The target is a CENP-V/GFA domain-containing protein from leotiomyceta.

Target sequence: MSTPEQEDIKRTFHGSCHCKFITYTVAIPQSRLDNPRAGRCNCTICLKQGYTGIRLPRSDFHLISLSSFSECKDYRMNPEHNVHKYFCGTCGIHVAAEGSFEWKGETIEFFQFNVVTLEQPQEGLDLSQWKMCYTDGRHNKFENIRDDAPWPGGVL

Starting minibinder sequence: GHHTPEEEEEAREVEQVKILPHDGGMADVLLDIMRAVKAKQAAQGSPASDEQIKAIVERIARKQGLTEKQIRILIVYVPYVERQ

Predicted structure:
Amino acid sequence: MSTPEQEDIKRTFHGSCHCKFITYTVAIPQSRLDNPRAGRCNCTICLKQGYTGIRLPRSDFHLISLSSFSECKDYRMNPEHNVHKYFCGTCGIHVAAEGSFEWKGETIEFFQFNVVTLEQPQEGLDLSQWKMCYTDGRHNKFENIRDDAPWPGGVL
Amino acid sequence: GHHTPEEEEEAREVEQVKILPHDGGMADVLLDIMRAVKAKQAAQGSPASDEQIKAIVERIARKQGLTEKQIRILIVYVPYVERQ
């Protein structure tokens, strides 16, 4: 009855933009798949992208069709921040985002992807079972998280 | 003011780290952490210590695949927001 075996196991899944210009695999820990959830923020960029996603280490995400994200479109919402929002220039689908910031003299990296770009159907992954966690990023209140309804000022 | 230089520095650093949770990508992990902290506090009848919060953050975030750098940020962020 050991939980370490479940915690150590990652399952690999495939995803893509609609036209398949961007294809990838991603390894997701079984513990997240046992209670699958994705985040929705009510800030305007997340609302307009339809972003629904999770963060995980960049090393768990592998581009297949492309050698790097430099081969797709990159929306830089604030050019003073190292934040990249990658999308397909052909079909318009936002697939992933990454960036970094400086904290205590250290560069902190982050990576996330849009879970709605995971292929459906695929074995072991049913997006209809995923639940939403809503954050109030419009008011810079990322600690305000609920899973029963969106915050006012809304995301669907 | 009446704040120590260390408290003022922590507040500035926490404001910087809000970039990390900005678009909700950590909402699932952060919700689990905050619920576990609240459950610990209810069970012991008192606020969780920073050391107790650190242990909760490390266990949950590591299990859910966050990097060690991200975990260090959450160890600062979670106690700060719990004090509000």
């Amino acid at each position: 009855m050991s939980t370490p075996e479940q915690e150590d196991i990652k399952r690999t899944f495939h995803g893509s933009c609609h036209c398949k210009f961007i294809t990838y695999t991603v390894a997701i820990p079984q513990s997240r798949l046992d209670n699958p959830r994705a985040g929705r923020c009510n800030c305007t960029i997340c609302l307009k992208q339809g972003y629904t996603g999770i963060r995980l280490p960049r090393s768990d995400f592998h581009l297949i069709s492309l050698s790097s994200f430099s081969e797709c479109k990159d929306y830089r919402m604030n050019p003073e921040h190292n934040v990249h929002k990658y999308f397909c220039g052909t079909c318009g689908i936002h697939v992933a985002a990454e960036g970094s910031f400086e904290w205590k003299g250290e560069t902190i990296e982050f990576f996330q992807f849009n879970v709605v770009t995971l292929e459906q159907p695929q074995e072991g992954l049913d997006l209809s079972q995923w639940k939403m966690c809503y954050t109030d990023g419009r008011h810079n209140k990322f600690e305000n998280i609920r899973d029963d309804a969106p915050w006012p000022g809304g995301v669907l | 003011g009446h704040h120590t230089p260390e408290e003022e520095e922590e507040a500035r650093e926490v404001e910087q780290v809000k970039i990390l949770p900005h678009d909700g990508g950590m909402a699932d992990v952060l919700l689990d952490i905050m619920r576990a902290v609240k459950a610990k506090q209810a069970a012991q009848g008192s606020p969780a210590s920073d050391e107790q919060i650190k242990a909760i953050v490390e266990r949950i975030a590591r299990k859910q695949g966050l990097t060690e750098k991200q975990i260090r940020i959450l160890i600062v962020y979670v106690p700060y927001v719990e004090r509000q």

Every structure and outcome here is a computed prediction, not a laboratory measurement.

## Round 1

Q: Is the D23E/G25A/A27S/I73P variant worth pursuing for binding?

A: Yes, it is predicted to bind better and becomes the current lead. In the binder's loop, the longer Glu23 keeps the salt bridge to target Lys85 and also reaches Tyr51. In helix 2, Ala25 adds a methyl group against target Arg55 and Gln112, and Ser27 hydrogen-bonds to target Thr135. In helix 4, Pro73 keeps target Trp103 but loses Phe101 and Ile108. The added contacts may outweigh that loss, though no mutation is tested alone.

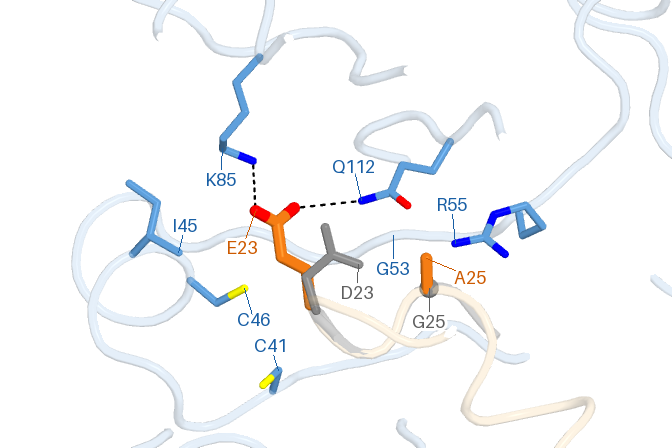
D23E/G25A near target Arg55, Lys85 and Gln112, with old side chains gray, new ones orange and target residues blue. Dashes in these pictures mark polar contacts in a single prediction; the text goes by what most predictions agree on, which may be fewer bonds.

## Round 2

Q: Would Q52E/I75T/V76Q bind the target any differently from the current lead?

A: Yes, far more weakly in the prediction. Binder positions 52 and 75 make no lasting target contact before or after. Gln76 still lies against target Trp103, but a polar amide probably suits that ring less than valine does. Binder Ser27 also trades target Cys133 and Thr135 for Ile145.

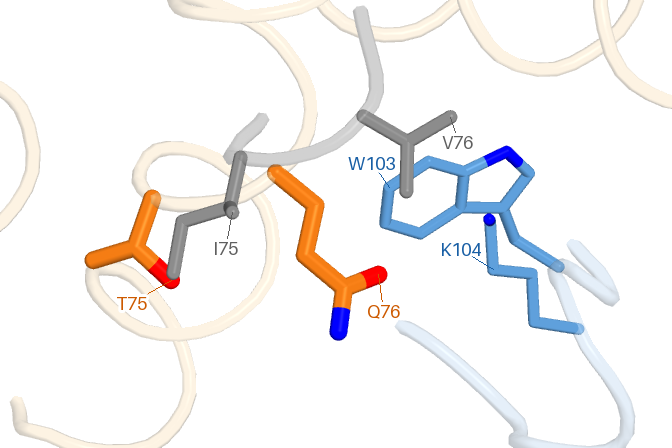
V76Q/I75T with target Trp103 and Lys104.

## Round 3

Q: If E23V/L31F/Y77Q were adopted, would it be worth keeping?

A: No, predicted binding declines steeply, and no reliable bound arrangement emerges. Valine cannot reproduce Glu23's polar bonds to target Lys85 and Gln112. Phenylalanine adds bulk where Leu31 meets target Ile145 and Asp147, and glutamine removes the Tyr77 ring beside target Glu143. Any of these could contribute.

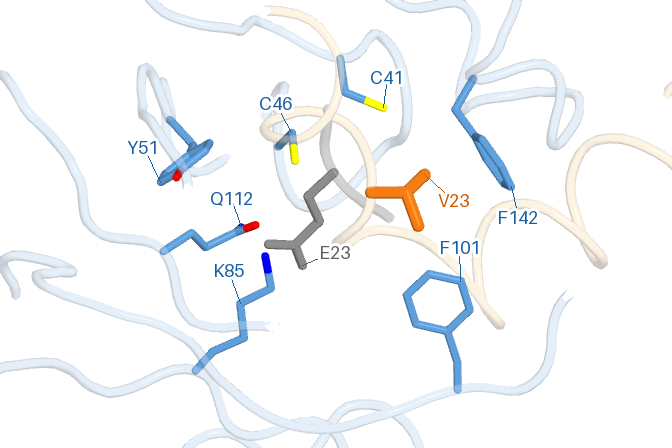
E23V with target Cys46, Tyr51, Lys85 and Gln112.

## Round 4

Q: Does A11R/K18M/I19F weaken the interaction with the target?

A: Yes, it greatly weakens the modelled interaction. In binder helix 1, position 11 stays clear of the target, while Met18 loses lysine's hydrogen bond to the backbone of target Asn140. Phe19 meets target Phe142 instead of isoleucine's partners, Phe101 and Phe110. Binder Leu20 and Glu23 also lose their bonds to target Arg55 and Lys85, suggesting that the whole segment shifts.

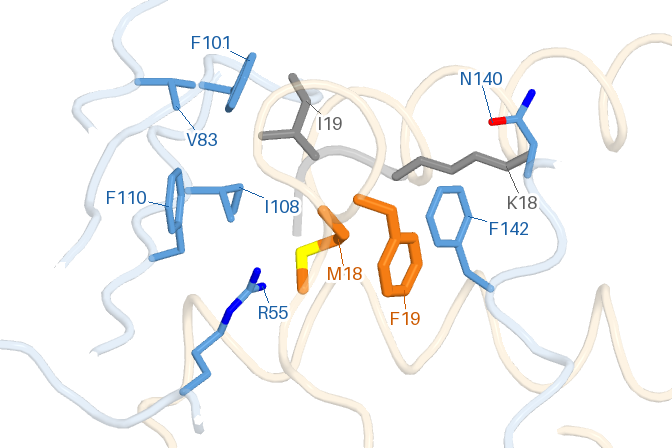
I19F/K18M with target Phe101, Phe110, Asn140 and Phe142.

## Round 5

Q: Is binding better after E13V/L20Y/E23Y/A25Y, or not?

A: It is not; it is predicted to be much worse. Val13 gives up a salt bridge to target Lys104, and binder positions 20 and 25 both lose their backbone hydrogen bonds to target Arg55. Tyr25 takes over the target Cys46 and Tyr51 patch, leaving binder Tyr23 only grazing the target. Three new rings so close together may force the binder to sit differently.

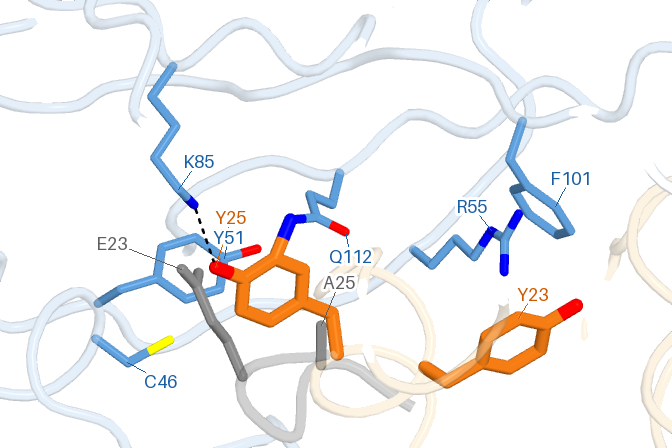
E23Y/A25Y near target Cys46, Tyr51 and Arg55, with the old binder overlaid on the new pose.

## Round 6

Q: Is the I19N/H22T/A25Q variant worth pursuing for binding?

A: No, it is expected to bind far worse, and its position on the target is uncertain. Asn19 puts a polar group where isoleucine rests against target Phe101 and Phe110, a plausible cost. Thr22 replaces a loop histidine that only brushes the target, and Gln25 adds length beside target Arg55. Their effects cannot be separated.

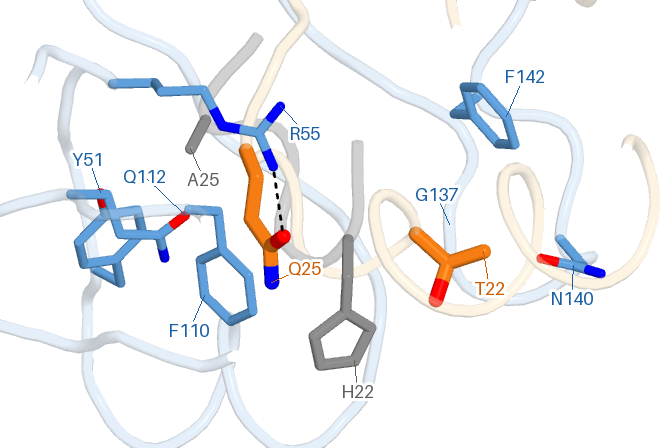
A25Q/H22T with target Arg55, Gln112 and Phe142.

## Round 7

Q: Would I19L/L20K/A25L/L31K bind any differently from the current lead?

A: Yes, much more weakly by prediction, with no dependable complex to inspect. Lysines replace binder Leu20, which covers target Phe101, and binder Leu31, which covers target Ile145. Placing charges on these oily surfaces is probably costly, although the new leucines at 19 and 25 may matter too.

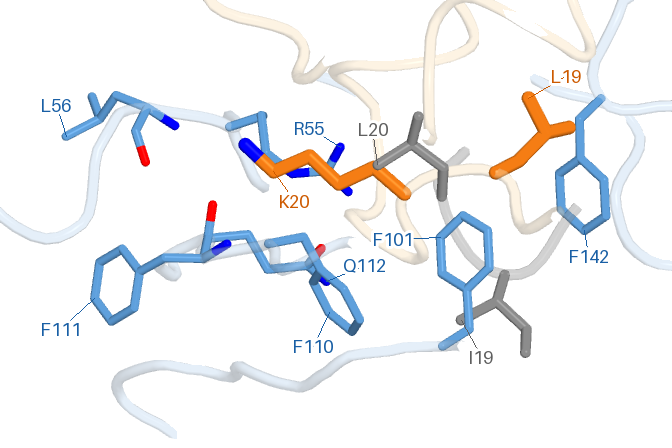
I19L/L20K near target Arg55, Phe101 and Phe110, with the variant overlaid on the earlier design's pose.

## Round 8

Q: If Q16E/D28N/D32N/R35A were adopted, would it be worth keeping?

A: No, computed binding falls sharply, and the binder cannot be placed with confidence. The mutations remove the charges behind three salt bridges from binder helix 2: Asp28 to target Arg32, Asp32 to target Arg37, and Arg35 to target Asp147. Glu16 also brings negative charge near target Glu102. Poorer charge matching overall is a reasonable inference.

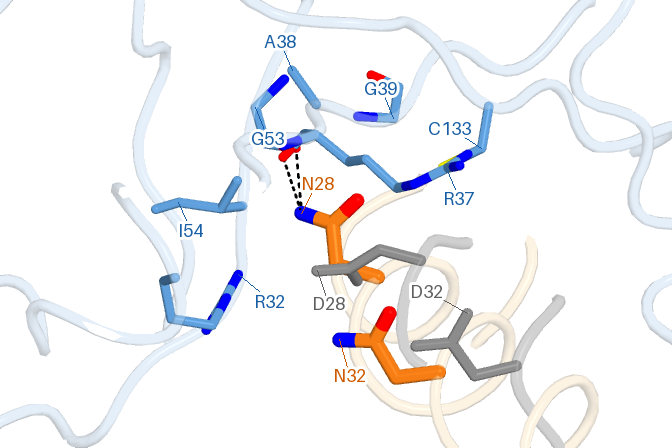
D28N/D32N with target Arg32 and Arg37.

## Round 9

Q: Does P21L/R35K/P79A weaken the interaction with the target?

A: No, the predicted interaction tightens, and this variant becomes the current lead. Leu21 touches target Phe142 as proline does, Lys35 preserves the salt bridge to target Asp147, and position 79 stays off the interface. Binder Gln16 gains a hydrogen bond to the backbone of target Glu102, and binder Ser27 reaches target Ile145. Leucine may cover the aromatic ring better, or removing two prolines may relax their helices.

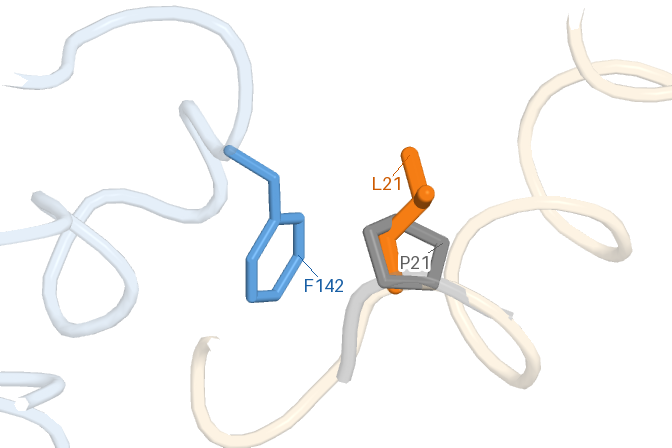
P21L with target Phe142.

## Round 10

Q: Is binding better after A25K/M26E/Y77H/V81R, or not?

A: No, it is far worse in the model. Lys25 touches more of the target but loses the backbone hydrogen bond to its Arg55. Glu26 gives up most of methionine's contact with that arginine and forms no salt bridge in return. His77 loses tyrosine's hydrogen bond to target Glu143, while binder Arg81 gains one to that residue's backbone. The looser fit around Arg55 may be part of the cost.

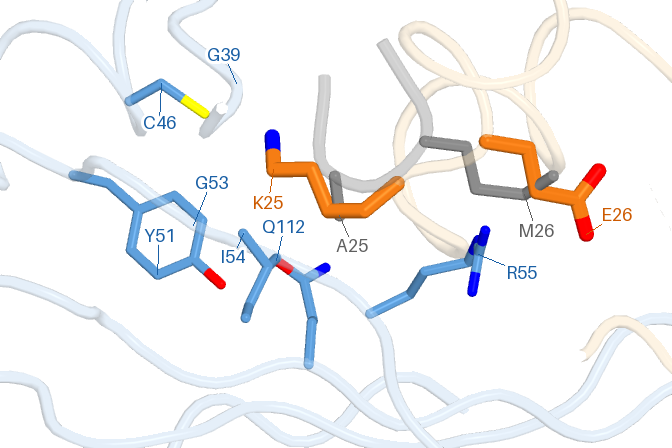
A25K/M26E with target Tyr51, Arg55 and Gln112.

## Round 11

Q: Is the I19F/L20W/A25N variant worth pursuing for binding?

A: Not for binding, which is predicted to be about unchanged, so the current lead stays. Phe19 and Trp20 together still cover target His81, Phe101 and Phe110. Both backbone hydrogen bonds to target Arg55 disappear, but binder Asn25 bonds to target Gly53 and Gln112, perhaps compensating. Phe19, also present in round 4, is thus tolerable in some settings.

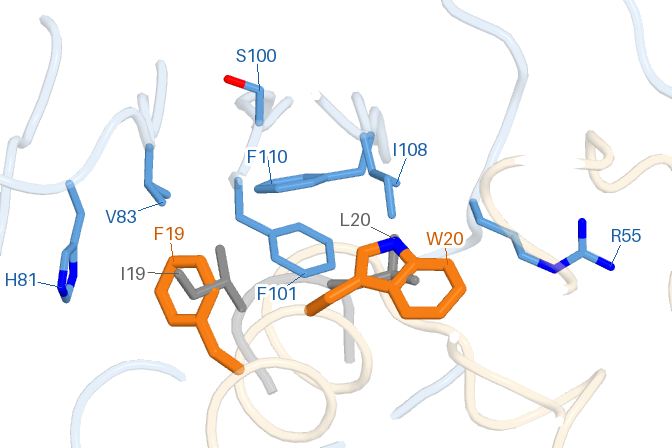
I19F/L20W with target His81, Val83, Phe101 and Phe110.

## Round 12

Q: Would V17I/A25Q/D28N/D32A bind any differently from the current lead?

A: No, essentially no differently in the prediction, and it is not adopted. Ile17 keeps valine's contact with target Trp103, and binder Gln25 trades the backbone bond to target Arg55 for a hydrogen bond to Gln112. The salt bridges to target Arg32 and Arg37 both vanish. They appear dispensable here, so their loss alone may not explain round 8, nor Gln25 alone round 6.

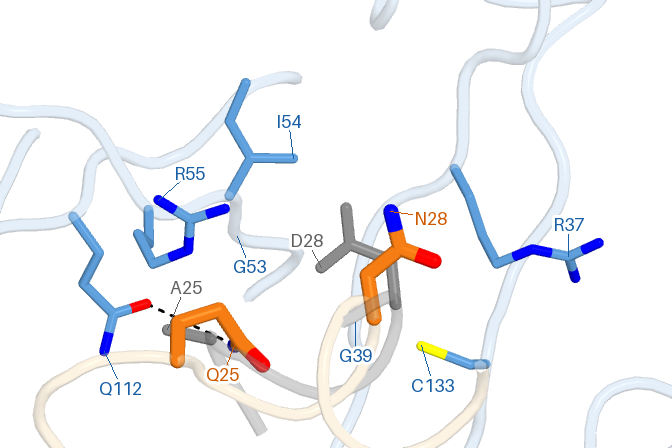
A25Q/D28N with target Arg37, Arg55 and Gln112.

## Round 13

Q: If S27Y/D28K/V81K were adopted, would it be worth keeping?

A: Not especially; modelled binding barely changes, and the current lead remains. Tyr27 lies on target Gly39 and Thr135 instead of Cys133 and Ile145, while binder Lys81 stays against target Glu143. With the charge at binder position 28 reversed, the bridges to target Arg32 and Arg37 are lost, again suggesting a forgiving region.

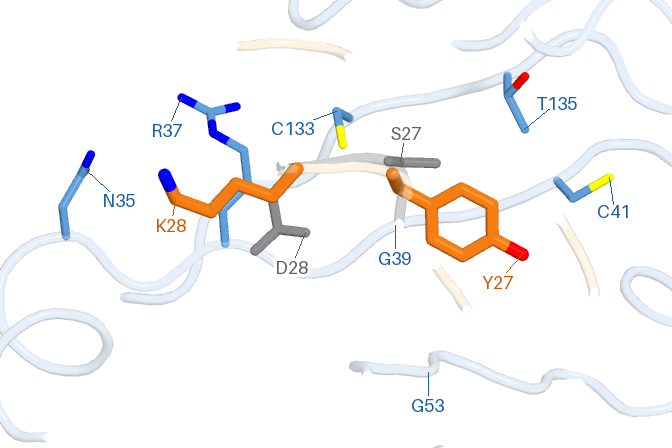
S27Y/D28K with target Arg37, Gly39, Cys133 and Thr135.

## Round 14

Q: Does I19N/E23Q/L31Y/P73V weaken the interaction with the target?

A: Yes, the predicted weakening is large. Asn19 retains target Phe101 but loses His81 and Phe110. Binder Gln23 swaps its salt bridge to target Lys85 for hydrogen bonds. Tyr31 adds a hydrogen bond to target Asp147, and binder Val73 reaches target Ile108, yet these gains do not rescue the design. As in round 6, polarity at position 19 is a likely contributor.

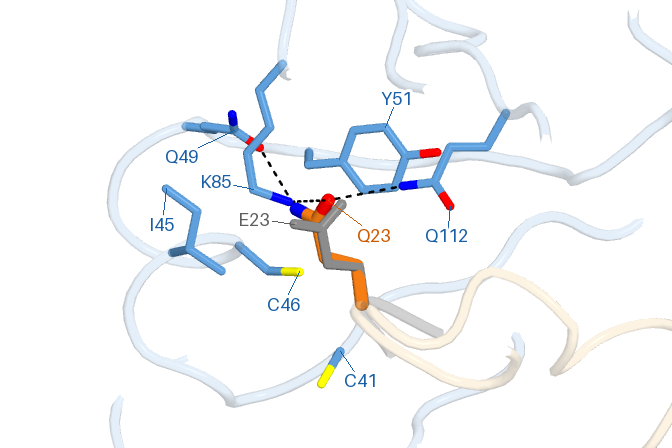
E23Q with target Gln49, Tyr51, Lys85 and Gln112.

## Round 15

Q: Is binding better after L21P/E23D/A25G/P73I, or not?

A: No, it is predicted to be worse. All four positions return to their starting residues. Asp23 keeps target Lys85 but loses Tyr51 and Gln112, and binder Gly25 keeps its backbone bond but loses alanine's packing. Pro21 still meets target Phe142, and binder Ile73 regains target Phe101 and Ile108. This supports the earlier mutations as a group without singling one out.

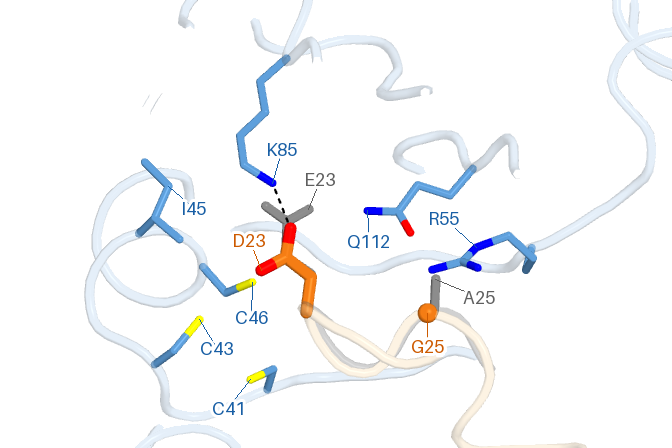
E23D/A25G with target Cys46, Arg55, Lys85 and Gln112.

## Round 16

Q: Is the E23R/L30F/K35R variant worth pursuing for binding?

A: Not for binding; the prediction is about level, so the current lead stands. Arg23 leaves target Lys85, as expected for like charges, and settles on target Met77, Val83 and Phe110, which may offset the lost bridge. Phe30 keeps leucine's contacts with target Glu143 and Ile145, and binder Arg35 still pairs with target Asp147.

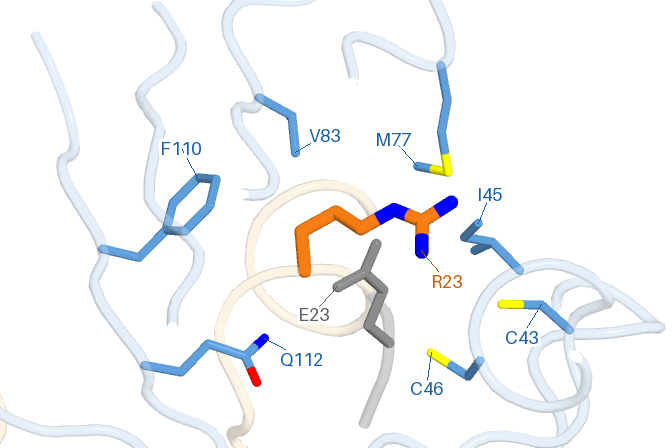
E23R near target Met77, Val83, Phe110 and Gln112, with the old binder overlaid on the new pose.

## The resulting design

The best design comes from round 9 and carries P21L/D23E/G25A/A27S/R35K/I73P/P79A. It is predicted to bind far better than the start, with a confidently modelled interface.

Final sequence: GHHTPEEEEEAREVEQVKILLHEGAMSDVLLDIMKAVKAKQAAQGSPASDEQIKAIVERIARKQGLTEKQIRPLIVYVAYVERQ

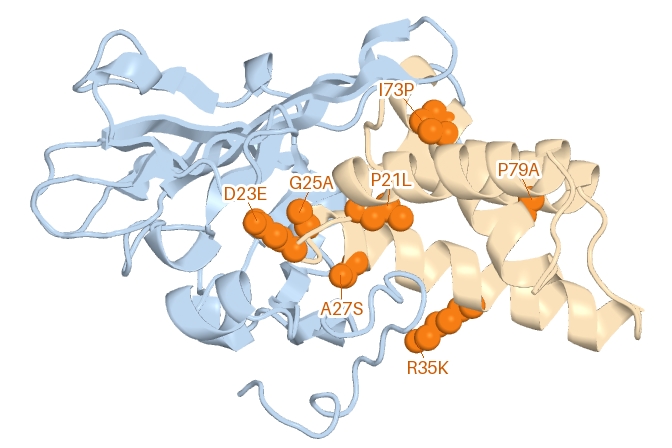
The final complex, with the target pale blue, the binder pale orange and side chains that differ from the start as orange spheres.

## What this target wants

Because the mutations come in groups, preferences at single positions are inferences. The predictions favor hydrophobic binder residues over the target's aromatic rings: positions 19 and 20 on Phe101 and Phe110, leucine at 21 on Phe142, and positions 17, 73 and 76 on Trp103. They also favor glutamate at 23 beside target Lys85 and Tyr51, with alanine at 25 against target Arg55. Arginine at 23, or asparagine or glutamine at 25, can be tolerated where new contacts form.

The favored designs retain binder Lys18 at target Asn140, Met26 at target Arg55, Leu31 at target Ile145, Tyr77 at target Glu143, and a positive charge at 35 facing target Asp147. The acids at binder positions 28 and 32 seem more negotiable. The predictions argue against polar or charged replacements at 19, 20, 26, 31 or 76, and against crowding 20, 23 and 25 with large rings all at once.